# Shaping a nanobody against Yersinia pestis Syd

The target is protein Syd from Yersinia pestis bv. Antiqua.

Target sequence: MDLNISTALRSFTQRYIDLWQQQTGHLPASKELYGVPSPCIVETGEDQVFWQPQAFLPEATLTNIERALEIQLHPDIHDFYTQQYAGDMMADLGNHRFTLLQVWSEDDFIRLQENLIGHLVTQKRLKLSPTLFLATTSSEMTMASLCNVSGNVVLEQFGSDKRTLLASTLSHFLDALRPVLPE

Starting nanobody: EVQLVESGGGVVQPGGSLRLSCAASGFTLSKYTTYWYRQAAGIERELIASISPDGKTDYVDSVKGRFTISRDNSENTMYLQMNSLRAEDTGLYYCAKRDKYYRYPAPYNISAFGVWGQGTLVTVSS

Backbone model:
């Protein structure tokens, strides 16, 4: 049996933290999250925050999206976004560099839901099959996403029906990621 | 206090060109990713281009090769050069600034933006 999403995500998060400790001597740091409140913050530096993962709200779900859009979301996305509060985590998969998205705070969970709704509504309007974003790239138009029906992880571009297979499952995708420090 | 003001819209024939401006006040434009959106009649606003703080640009497929986004930091102004205009480019064009609290992909969701301009109308007709 393959690792479930919770186990795979927890394993990757620990590898990310270990990389930071080994190479810098401290917990993960973020300049982009400086000034953005979160329970994850351990210390605030001059221009960055140092963070660690925190337990997610036990009763929070994505069922509001399913009700609002009359759609069933792939179960893997529920597990992916409701396991922890954490900062975004940079990683490589082959020659691709991703920033894996996580929920930073309770307020951020609200923003995540709004963005997932907007993503799905727009895809329906464009007659694209539904995906659920997982990670960003250096391009604002390109992302790694979970196919809602198949559970495949694909690389996609905004407004395009062209999708490149990255992994057959989300757990395989997470297991294959190699953590990278931001530059 | 924080404002974005679009200008430069007008009426142009197909194949023509226009340059739009987005003047920012109350914040430093180059510290944020900023965006151009357009809205055709009866359609929700759609992303067309973005420019990051370090000057990296991105475009949707329908405008690639025809539109160029740029920024003049000394004038705190962002531009959209639109060439080879088509009838389907007709609409209200808005500039927007990403709210720093929104870390998720923005191209599909306008609620990620805290500040919008009033829009400038571009009409492409023969």
């Amino acid at each position: 049996m393959d690792l479930n999403i919770s186990t795979a995500l927890r394993s990757f998060t620990q590898r990310y933290i270990d990389l930071w400790q080994q190479q810098t001597g401290h917990l993960p740091a973020s300049k982009e999250l400086y000034g953005v409140p979160s329970p994850c913050i351990v210390e605030t530096g001059e221009d960055q925050v140092f963070w660690q993962p925190q337990a997610f709200l036990p009763e929070a779900t994505l069922t509001n999206i399913e009700r609002a859009l009359e759609i069933q979301l792939h179960p893997d996305i529920h597990d992916f976004y409701t396991q922890q509060y954490a900062g975004d985590m940079m990683a490589d998969l082959g020659n691709h560099r991703f920033t894996l998205l996580q929920v930073w705070s309770e307020d951020d969970f609200i923003r995540l839901q709004e963005n997932l709704i907007g993503h799905l509504v727009t895809q329906k309007r464009l007659k694209l099959s539904p995906t659920l974003f997982l990670a960003t790239t250096s391009s604002e138009m390109t992302m790694a996403s979970l196919c809602n029906v198949s559970g495949n992880v694909v690389l996609e571009q905004f407004g395009s029906d062209k999708r490149t297979l990255l992994a057959s499952t989300l757990s395989h995708f997470l297991d294959a990621l190699r953590p990278v420090l931001p530059e | 206090e924080v404002q974005l003001v679009e200008s430069g819209g007008g009426v142009v024939q197909p194949g023509g060109s226009l340059r739009l401006s987005c003047a920012a006040s109350g914040f430093t434009l180059s510290k944020y990713t900023t965006y151009w959106y357009r809205q055709a009649a009866g359609i929700e606003r759609e992303l067309i281009a973005s420019i990051s703080p370090d000057g990296k640009t991105d475009y949707v497929d329908s405008v690639k090769g025809r539109f160029t986004i740029s920024r003049d930091n000394s004038e705190n102004t962002m531009y959209l050069q639109m060439n080879s205009l088509r009838a389907e480019d007709t609409g209200l064009y808005y500039c927007a600034k990403r709210d720093k609290y929104y870390r998720y992909p923005a191209p599909y969701n306008i609620s990620a933006f805290g500040v919008w301009g009033q829009g400038t109308l571009v009409t492409v007709s023969s």

None of these binders has been made or assayed, so every structure and binding effect is a computed prediction.

## CDR3 around the target's R111 and F158

Problem: The starting nanobody is our first template, the design to beat. What does Y102->D + Y104->K + S111->N do to it?

Solution: Predicted binding is probably reduced, so the template stays. In CDR3, the binder's Y104 lies against target R111, L112 and F133 and hydrogen-bonds to D108. Lysine makes a salt bridge with D108 but gives up R111 and F133. A hydrogen bond to target E114 passes from binder position 102 to 111. The new polar contacts may not repay the loss of the aromatic rings.

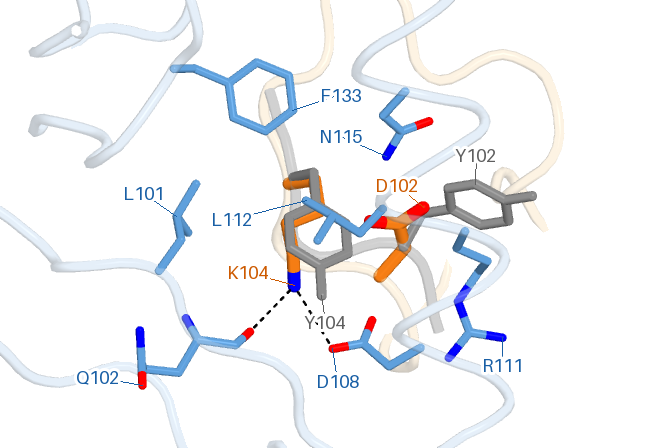
Y104->K and Y102->D near target D108, R111 and F133, with old side chains gray, new ones orange and target residues blue. In every panel, a dashed line is a polar contact in that particular model; the discussion ignores those that don't recur across predictions.

Problem: What follows from the CDR3 change Y101->N?

Solution: Predicted binding is essentially unchanged, and the template is kept. The tyrosine rests on target V36 and R111, which the shorter asparagine only grazes. Either this ring contributes little, or new contacts, such as a salt bridge from binder E46 to target R125, compensate.

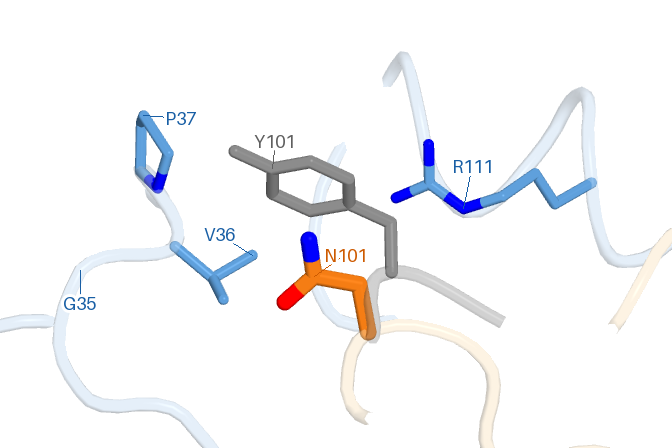
Y101->N beside target G35, V36, P37 and R111.

Problem: How does a candidate with K100->A + P107->L fare?

Solution: It is expected to be a weaker binder and is dropped. Binder K100 has only faint contacts to lose. Leucine at 107 keeps proline's contact with target F158 and also reaches E140 and M141, but the binder's neighboring Y108 loses its hydrogen bonds to target T122 and G159. The added bulk may displace this stretch of CDR3.

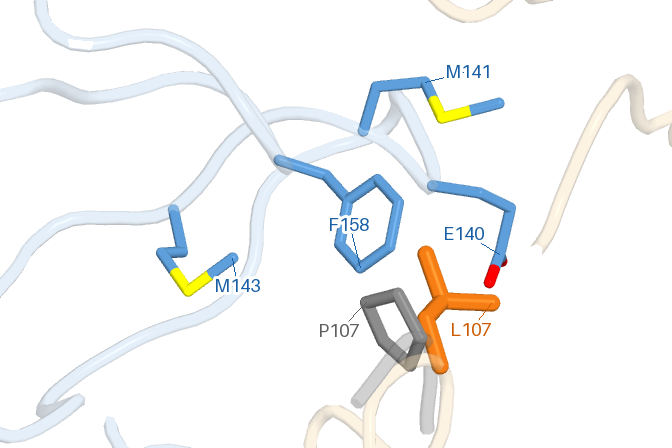
P107->L among target E140, M141, M143 and F158.

## The loops around the target's E140

Problem: What should we expect from S52->K + Y101->N + P107->A?

Solution: Predicted binding is improved, and this candidate becomes the template. In CDR2, where serine has no lasting partner, the long, positive K52 forms a salt bridge with target E140 and a hydrogen bond to the backbone of S138. Binder A107 still meets target F158, while binder Y108 gains contact with target L126 and L128. The binder's N101 only brushes target E32. Since Y101->N alone is neutral, the gain probably comes from one or both of the other changes.

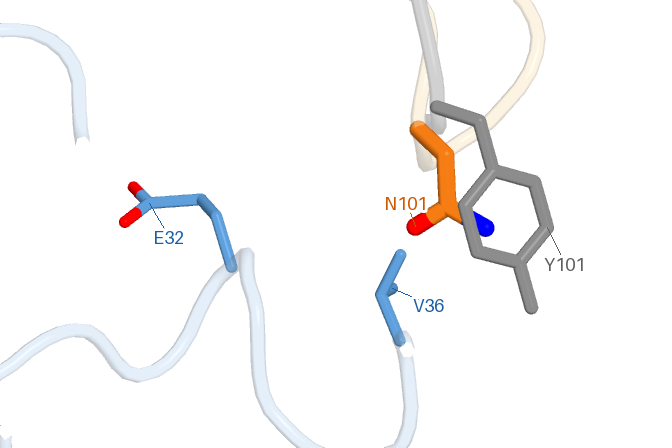
Y101->N near target E32 and V36, with the old binder laid onto the new pose.

Problem: What about K31->D + D99->E, in CDR1 and CDR3?

Solution: The pair is predicted to strengthen binding slightly and is carried forward. One change reverses a charge and the other lengthens an acidic side chain. Neither position holds on to the target in this comparison, so the contacts do not explain the gain.

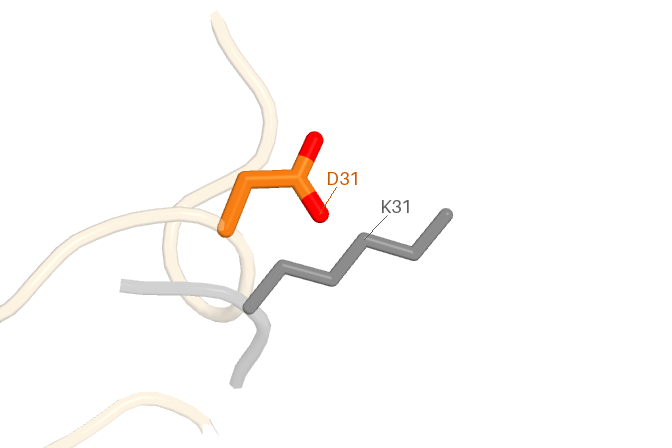
K31->D, with no target residue near enough to draw.

Problem: Where does K52->S + D58->L + R98->K lead?

Solution: Predicted binding is greatly reduced, and the template stands. The binder's D58, in CDR2, hydrogen-bonds to target S139 and the backbone of E140. Leucine can do neither and retains only contact with target M141. Serine at 52 gives up target S138 and E140, while lysine at 98 preserves arginine's salt bridge to E140. The lost polar network of CDR2 is the likely cause, though no change is isolated.

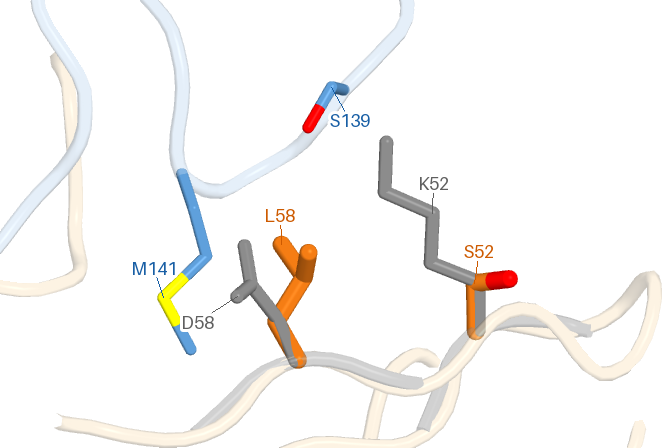
D58->L and K52->S near target S139 and M141, with the old binder laid onto the new pose.

## The middle and base of CDR3

Problem: How does the interface respond to Y104->W + N109->R?

Solution: These changes are predicted to weaken binding and are not kept. Tryptophan still lies against target L112 and F133, but lacks tyrosine's hydroxyl and loses its hydrogen bonds to D108 and L112. The binder's compact N109 sits against target N115 and G118, whereas arginine turns toward F158. Either larger residue may fit poorly along this target helix.

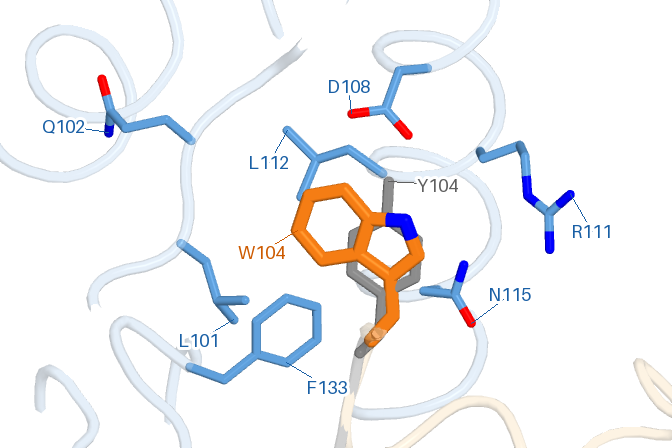
Y104->W among target L101, D108, L112, N115 and F133.

Problem: What happens when A107->P alone restores the starting proline?

Solution: Predicted binding is reduced, so alanine stays. Both residues touch target F158, but with proline the binder's K52 loses its salt bridge to target E140, and binder Y104 loses a hydrogen bond to the backbone of target L112. Together with the leucine candidate, this suggests that a small side chain without proline's constraint lets the surrounding contacts settle better.

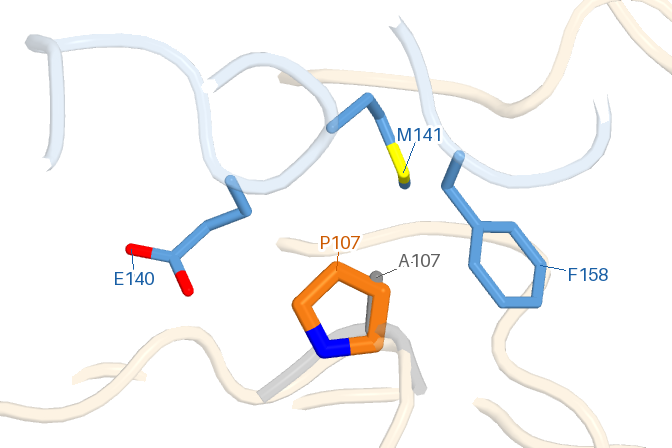
A107->P beside target E140, M141 and F158.

Problem: What is the effect of A112->G + G114->D, toward the end of CDR3?

Solution: Predicted binding stays about the same, as does our choice of template. Binder G112 just grazes target R111, and position 114 has no stable partner either way. A salt bridge appears between binder E99 and target R111 while that between binder K52 and target E140 disappears, perhaps an even trade.

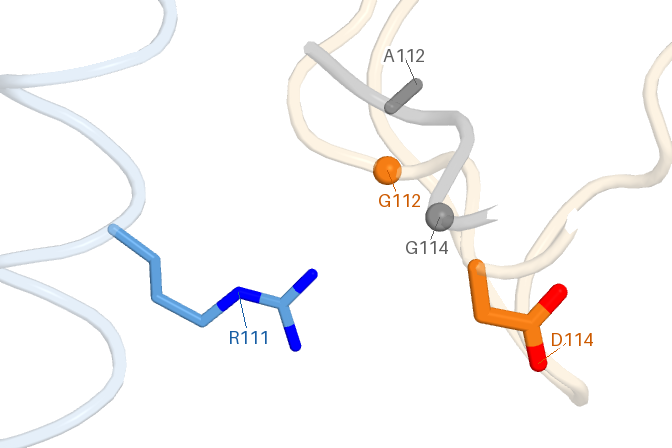
A112->G and G114->D, shown with target R111.

Problem: How does A106->V + S111->L compare with the template?

Solution: It is expected to be a slightly stronger binder and takes over as template. Binder position 106 hardly reaches target E140 with either residue. Leucine at 111, unlike serine, leans on target E114, and binder N109 gains a hydrogen bond to target N115. Leucine may help by covering the nonpolar stem of the glutamate, although valine could share the credit.

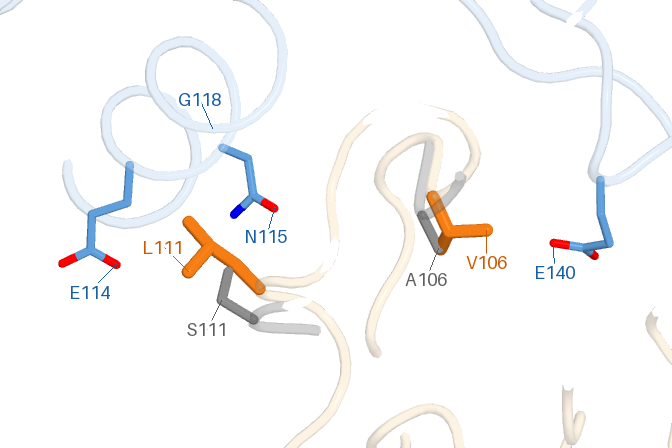
S111->L and A106->V with target E114, N115, G118 and E140.

Problem: What comes of N101->D + V106->P?

Solution: The pair is predicted to weaken binding and is set aside. Aspartate at 101 loses a faint contact with target E32, while proline at 106 sits closer against target E140. In the binder's framework, E44 loses its salt bridge to target R125, and D61 its hydrogen bond to target Q157. Repulsion from E32 or a stiffer loop could be shifting the binder.

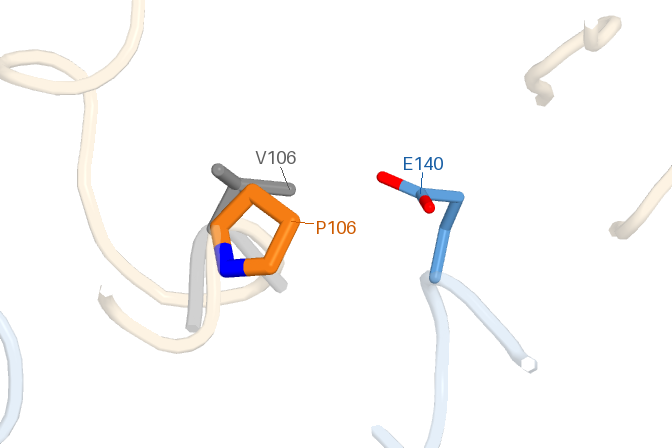
V106->P next to target E140.

Problem: What does G114->D do by itself?

Solution: Predicted binding is practically unchanged, so the template keeps glycine. Neither residue engages the target. Binder K52 regains its salt bridge with target E140, while binder Y104 loses a hydrogen bond to the backbone of target D108.

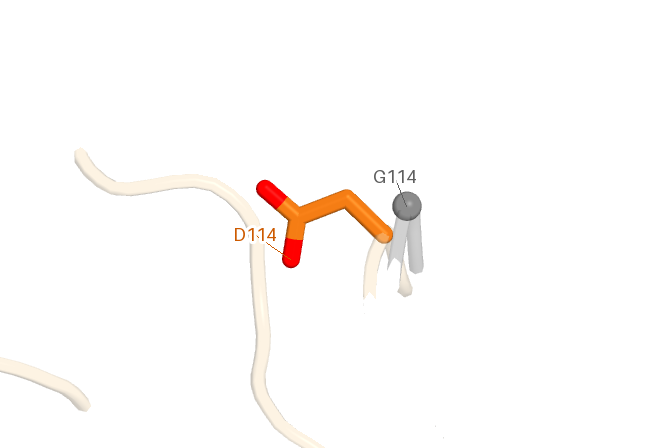
G114->D, with no target residue within drawing range.

Problem: How does the exchange of rings in Y108->W turn out?

Solution: The candidate is expected to be a weaker binder, and tyrosine remains. Both rings touch the same target residues, including H119, L126, L128 and F158, and both residues hydrogen-bond through their backbone to target T122. The local contacts therefore give no explanation. Binder E46 and S50 do lose touch with target F158 and E140, respectively, hinting that the larger ring nudges the binder aside.

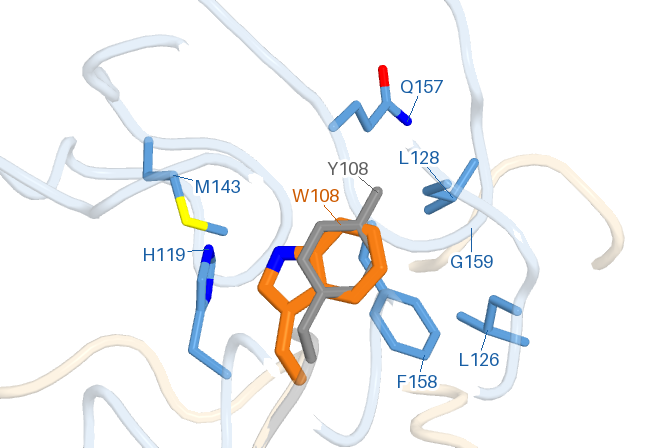
Y108->W among target H119, L126, L128, M143 and F158.

Problem: What do we get from A112->G + F113->L?

Solution: Predicted binding is slightly improved, and both changes join the template. Neither position makes lasting contact with the target, and binder Y104 and N109 even lose hydrogen bonds. A more flexible, less bulky loop base might help, but the contacts cannot show this.

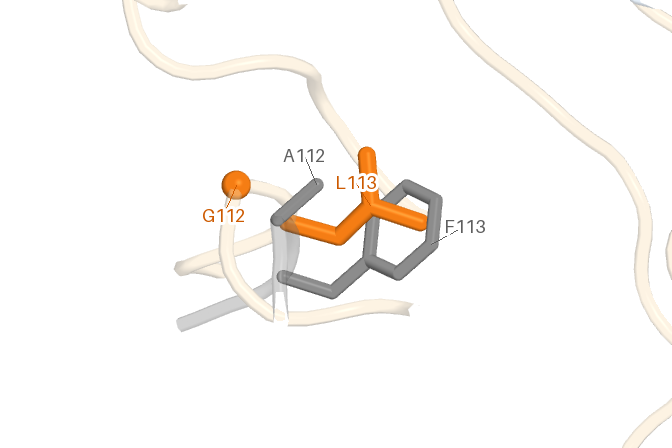
A112->G and F113->L, with no target residue close enough to appear.

## CDR3 along the target's helix and acidic loops

Problem: What is the verdict on R103->Y + Y104->V?

Solution: This candidate is expected to be a far weaker binder and is discarded. The binder's R103 forms salt bridges with target D88 and D108 and a hydrogen bond to the backbone of Q102. Uncharged tyrosine abandons these for target E32. Valine at 104 still touches target N115 and F133 but no longer reaches D108, R111 or L112. The original pair appears to be a central anchor, combining charge pairing with aromatic packing.

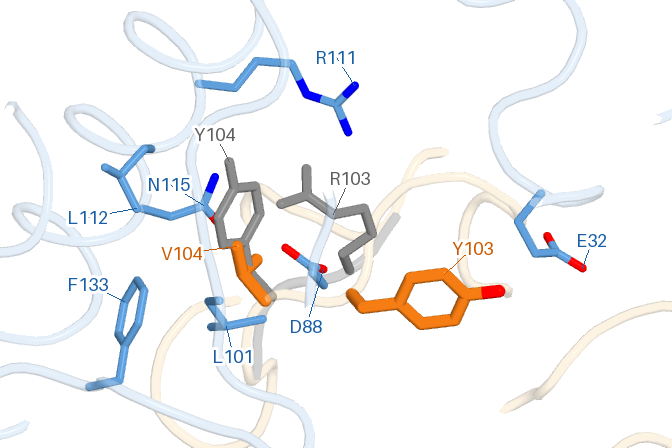
Y104->V and R103->Y with target E32, D88, R111, L112, N115 and F133.

Problem: Which way does N101->G + L111->N move the prediction?

Solution: Predicted binding is reduced, leaving the template in place. Binder position 101 only skims the target with either residue. At 111, leucine rests on target E114 and N115, while asparagine makes only glancing contacts, consistent with a preference for a nonpolar side chain. Binder Y35 and K52 also lose hydrogen bonds to target E140 and S138, so the cost may be spread out.

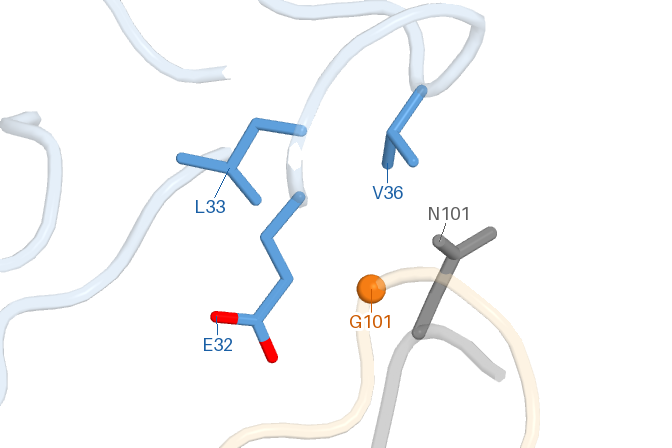
N101->G near target E32, L33 and V36.

Problem: What if K52->S + E99->D + A107->P returns these positions to their starting residues?

Solution: The reversal is predicted to weaken binding and is not adopted. Serine at 52 loses the hydrogen bond to the backbone of target S138. In this template the binder's E99 has a salt bridge with target R111, which the shorter aspartate does not make. Proline at 107 still meets target F158, but it is unfavorable on its own, so the share of the other changes is uncertain.

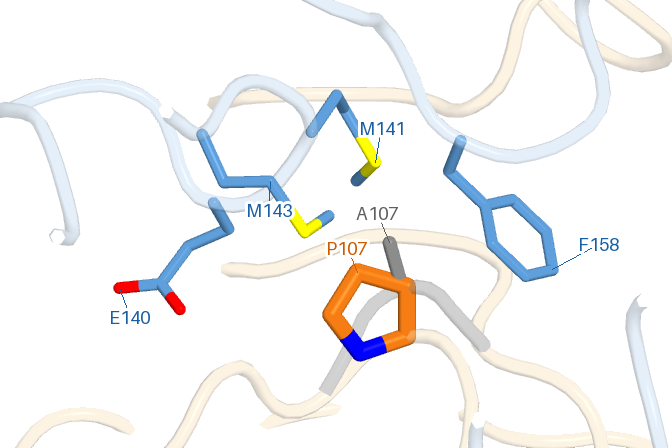
A107->P with target E140, M141, M143 and F158.

Problem: With G112 and L113 in the template, what does G114->D do?

Solution: It is predicted to strengthen binding slightly and enters the template. The aspartate has no steady partner on the target, and no contacts shift elsewhere, leaving the gain unexplained. Given its neutral showing in earlier candidates, the effect may be marginal or depend on its neighbors.

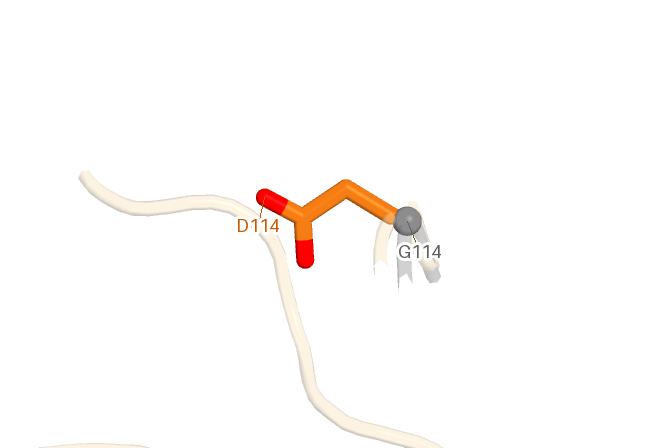
G114->D, with no target residue near enough to show.

Problem: How does T33->Y + R103->K + L111->Q perform?

Solution: Predicted binding is slightly reduced, so the template holds. Tyrosine at 33, in CDR1, touches target E140 as threonine does, and lysine at 103 preserves the salt bridges to target D88 and D108. Glutamine at 111 trades leucine's packing against target E114 and N115 for a hydrogen bond to the E114 backbone. The retained positive charge may limit the damage, while the lost packing may contribute to it.

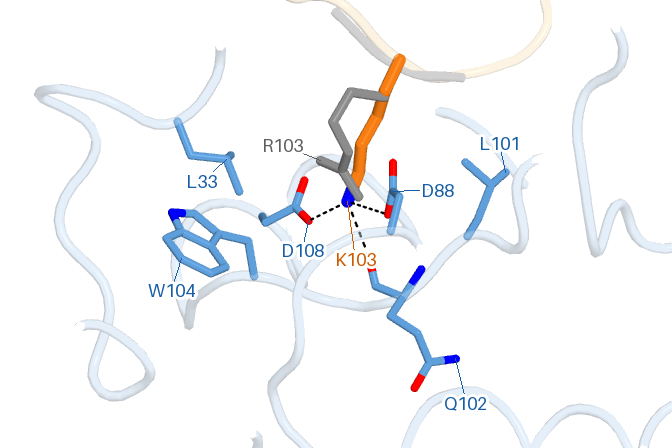
R103->K among target L33, D88, L101, Q102 and D108.

## The whole interface

The best design overall carries K31->D + S52->K + D99->E + Y101->N + A106->V + P107->A + S111->L + A112->G + F113->L + G114->D. It is expected to be a far stronger binder than the starting nanobody, and its interface is predicted with confidence.

Final sequence: EVQLVESGGGVVQPGGSLRLSCAASGFTLSDYTTYWYRQAAGIERELIASIKPDGKTDYVDSVKGRFTISRDNSENTMYLQMNSLRAEDTGLYYCAKREKNYRYPVAYNILGLDVWGQGTLVTVSS

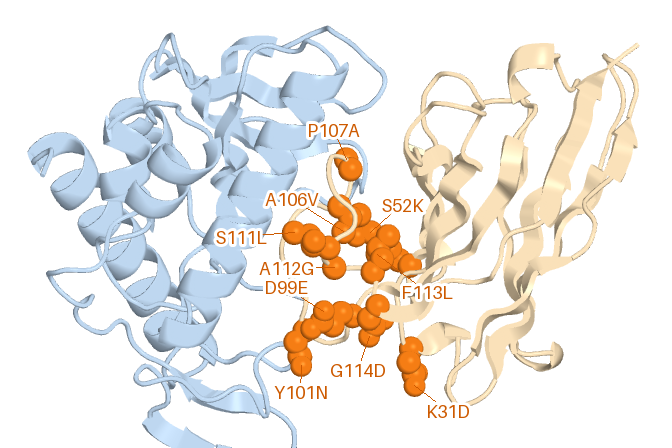
The final complex, with the target pale blue, the binder pale orange and side chains that differ from the start as orange spheres.

What, then, does Syd want from a binder? The predictions favor a CDR3 with a positive side chain at 103, facing target D88 and D108, and tyrosine at 104, whose ring meets target L112 and F133 while its hydroxyl can bond to D108. They also favor tyrosine at 108, against target H119, L126 and F158, a small alanine at 107 and, more tentatively, leucine at 111 along the target helix.

At the target loop from S138 to M141, the preferred designs supply polar partners: binder D58 and Y35 for hydrogen bonds, and K52 and R98 for the charge of target E140. Binder position 101 can do without its ring, and the small predicted gains involving positions 112 to 114 have no clear source at the interface.

The predictions argue against proline at binder position 107 and tryptophan at 108, each judged alone. From combined changes, they also caution against leucine at 107, replacing Y104, removing the charge at 103 or stripping CDR2 of its polar contacts.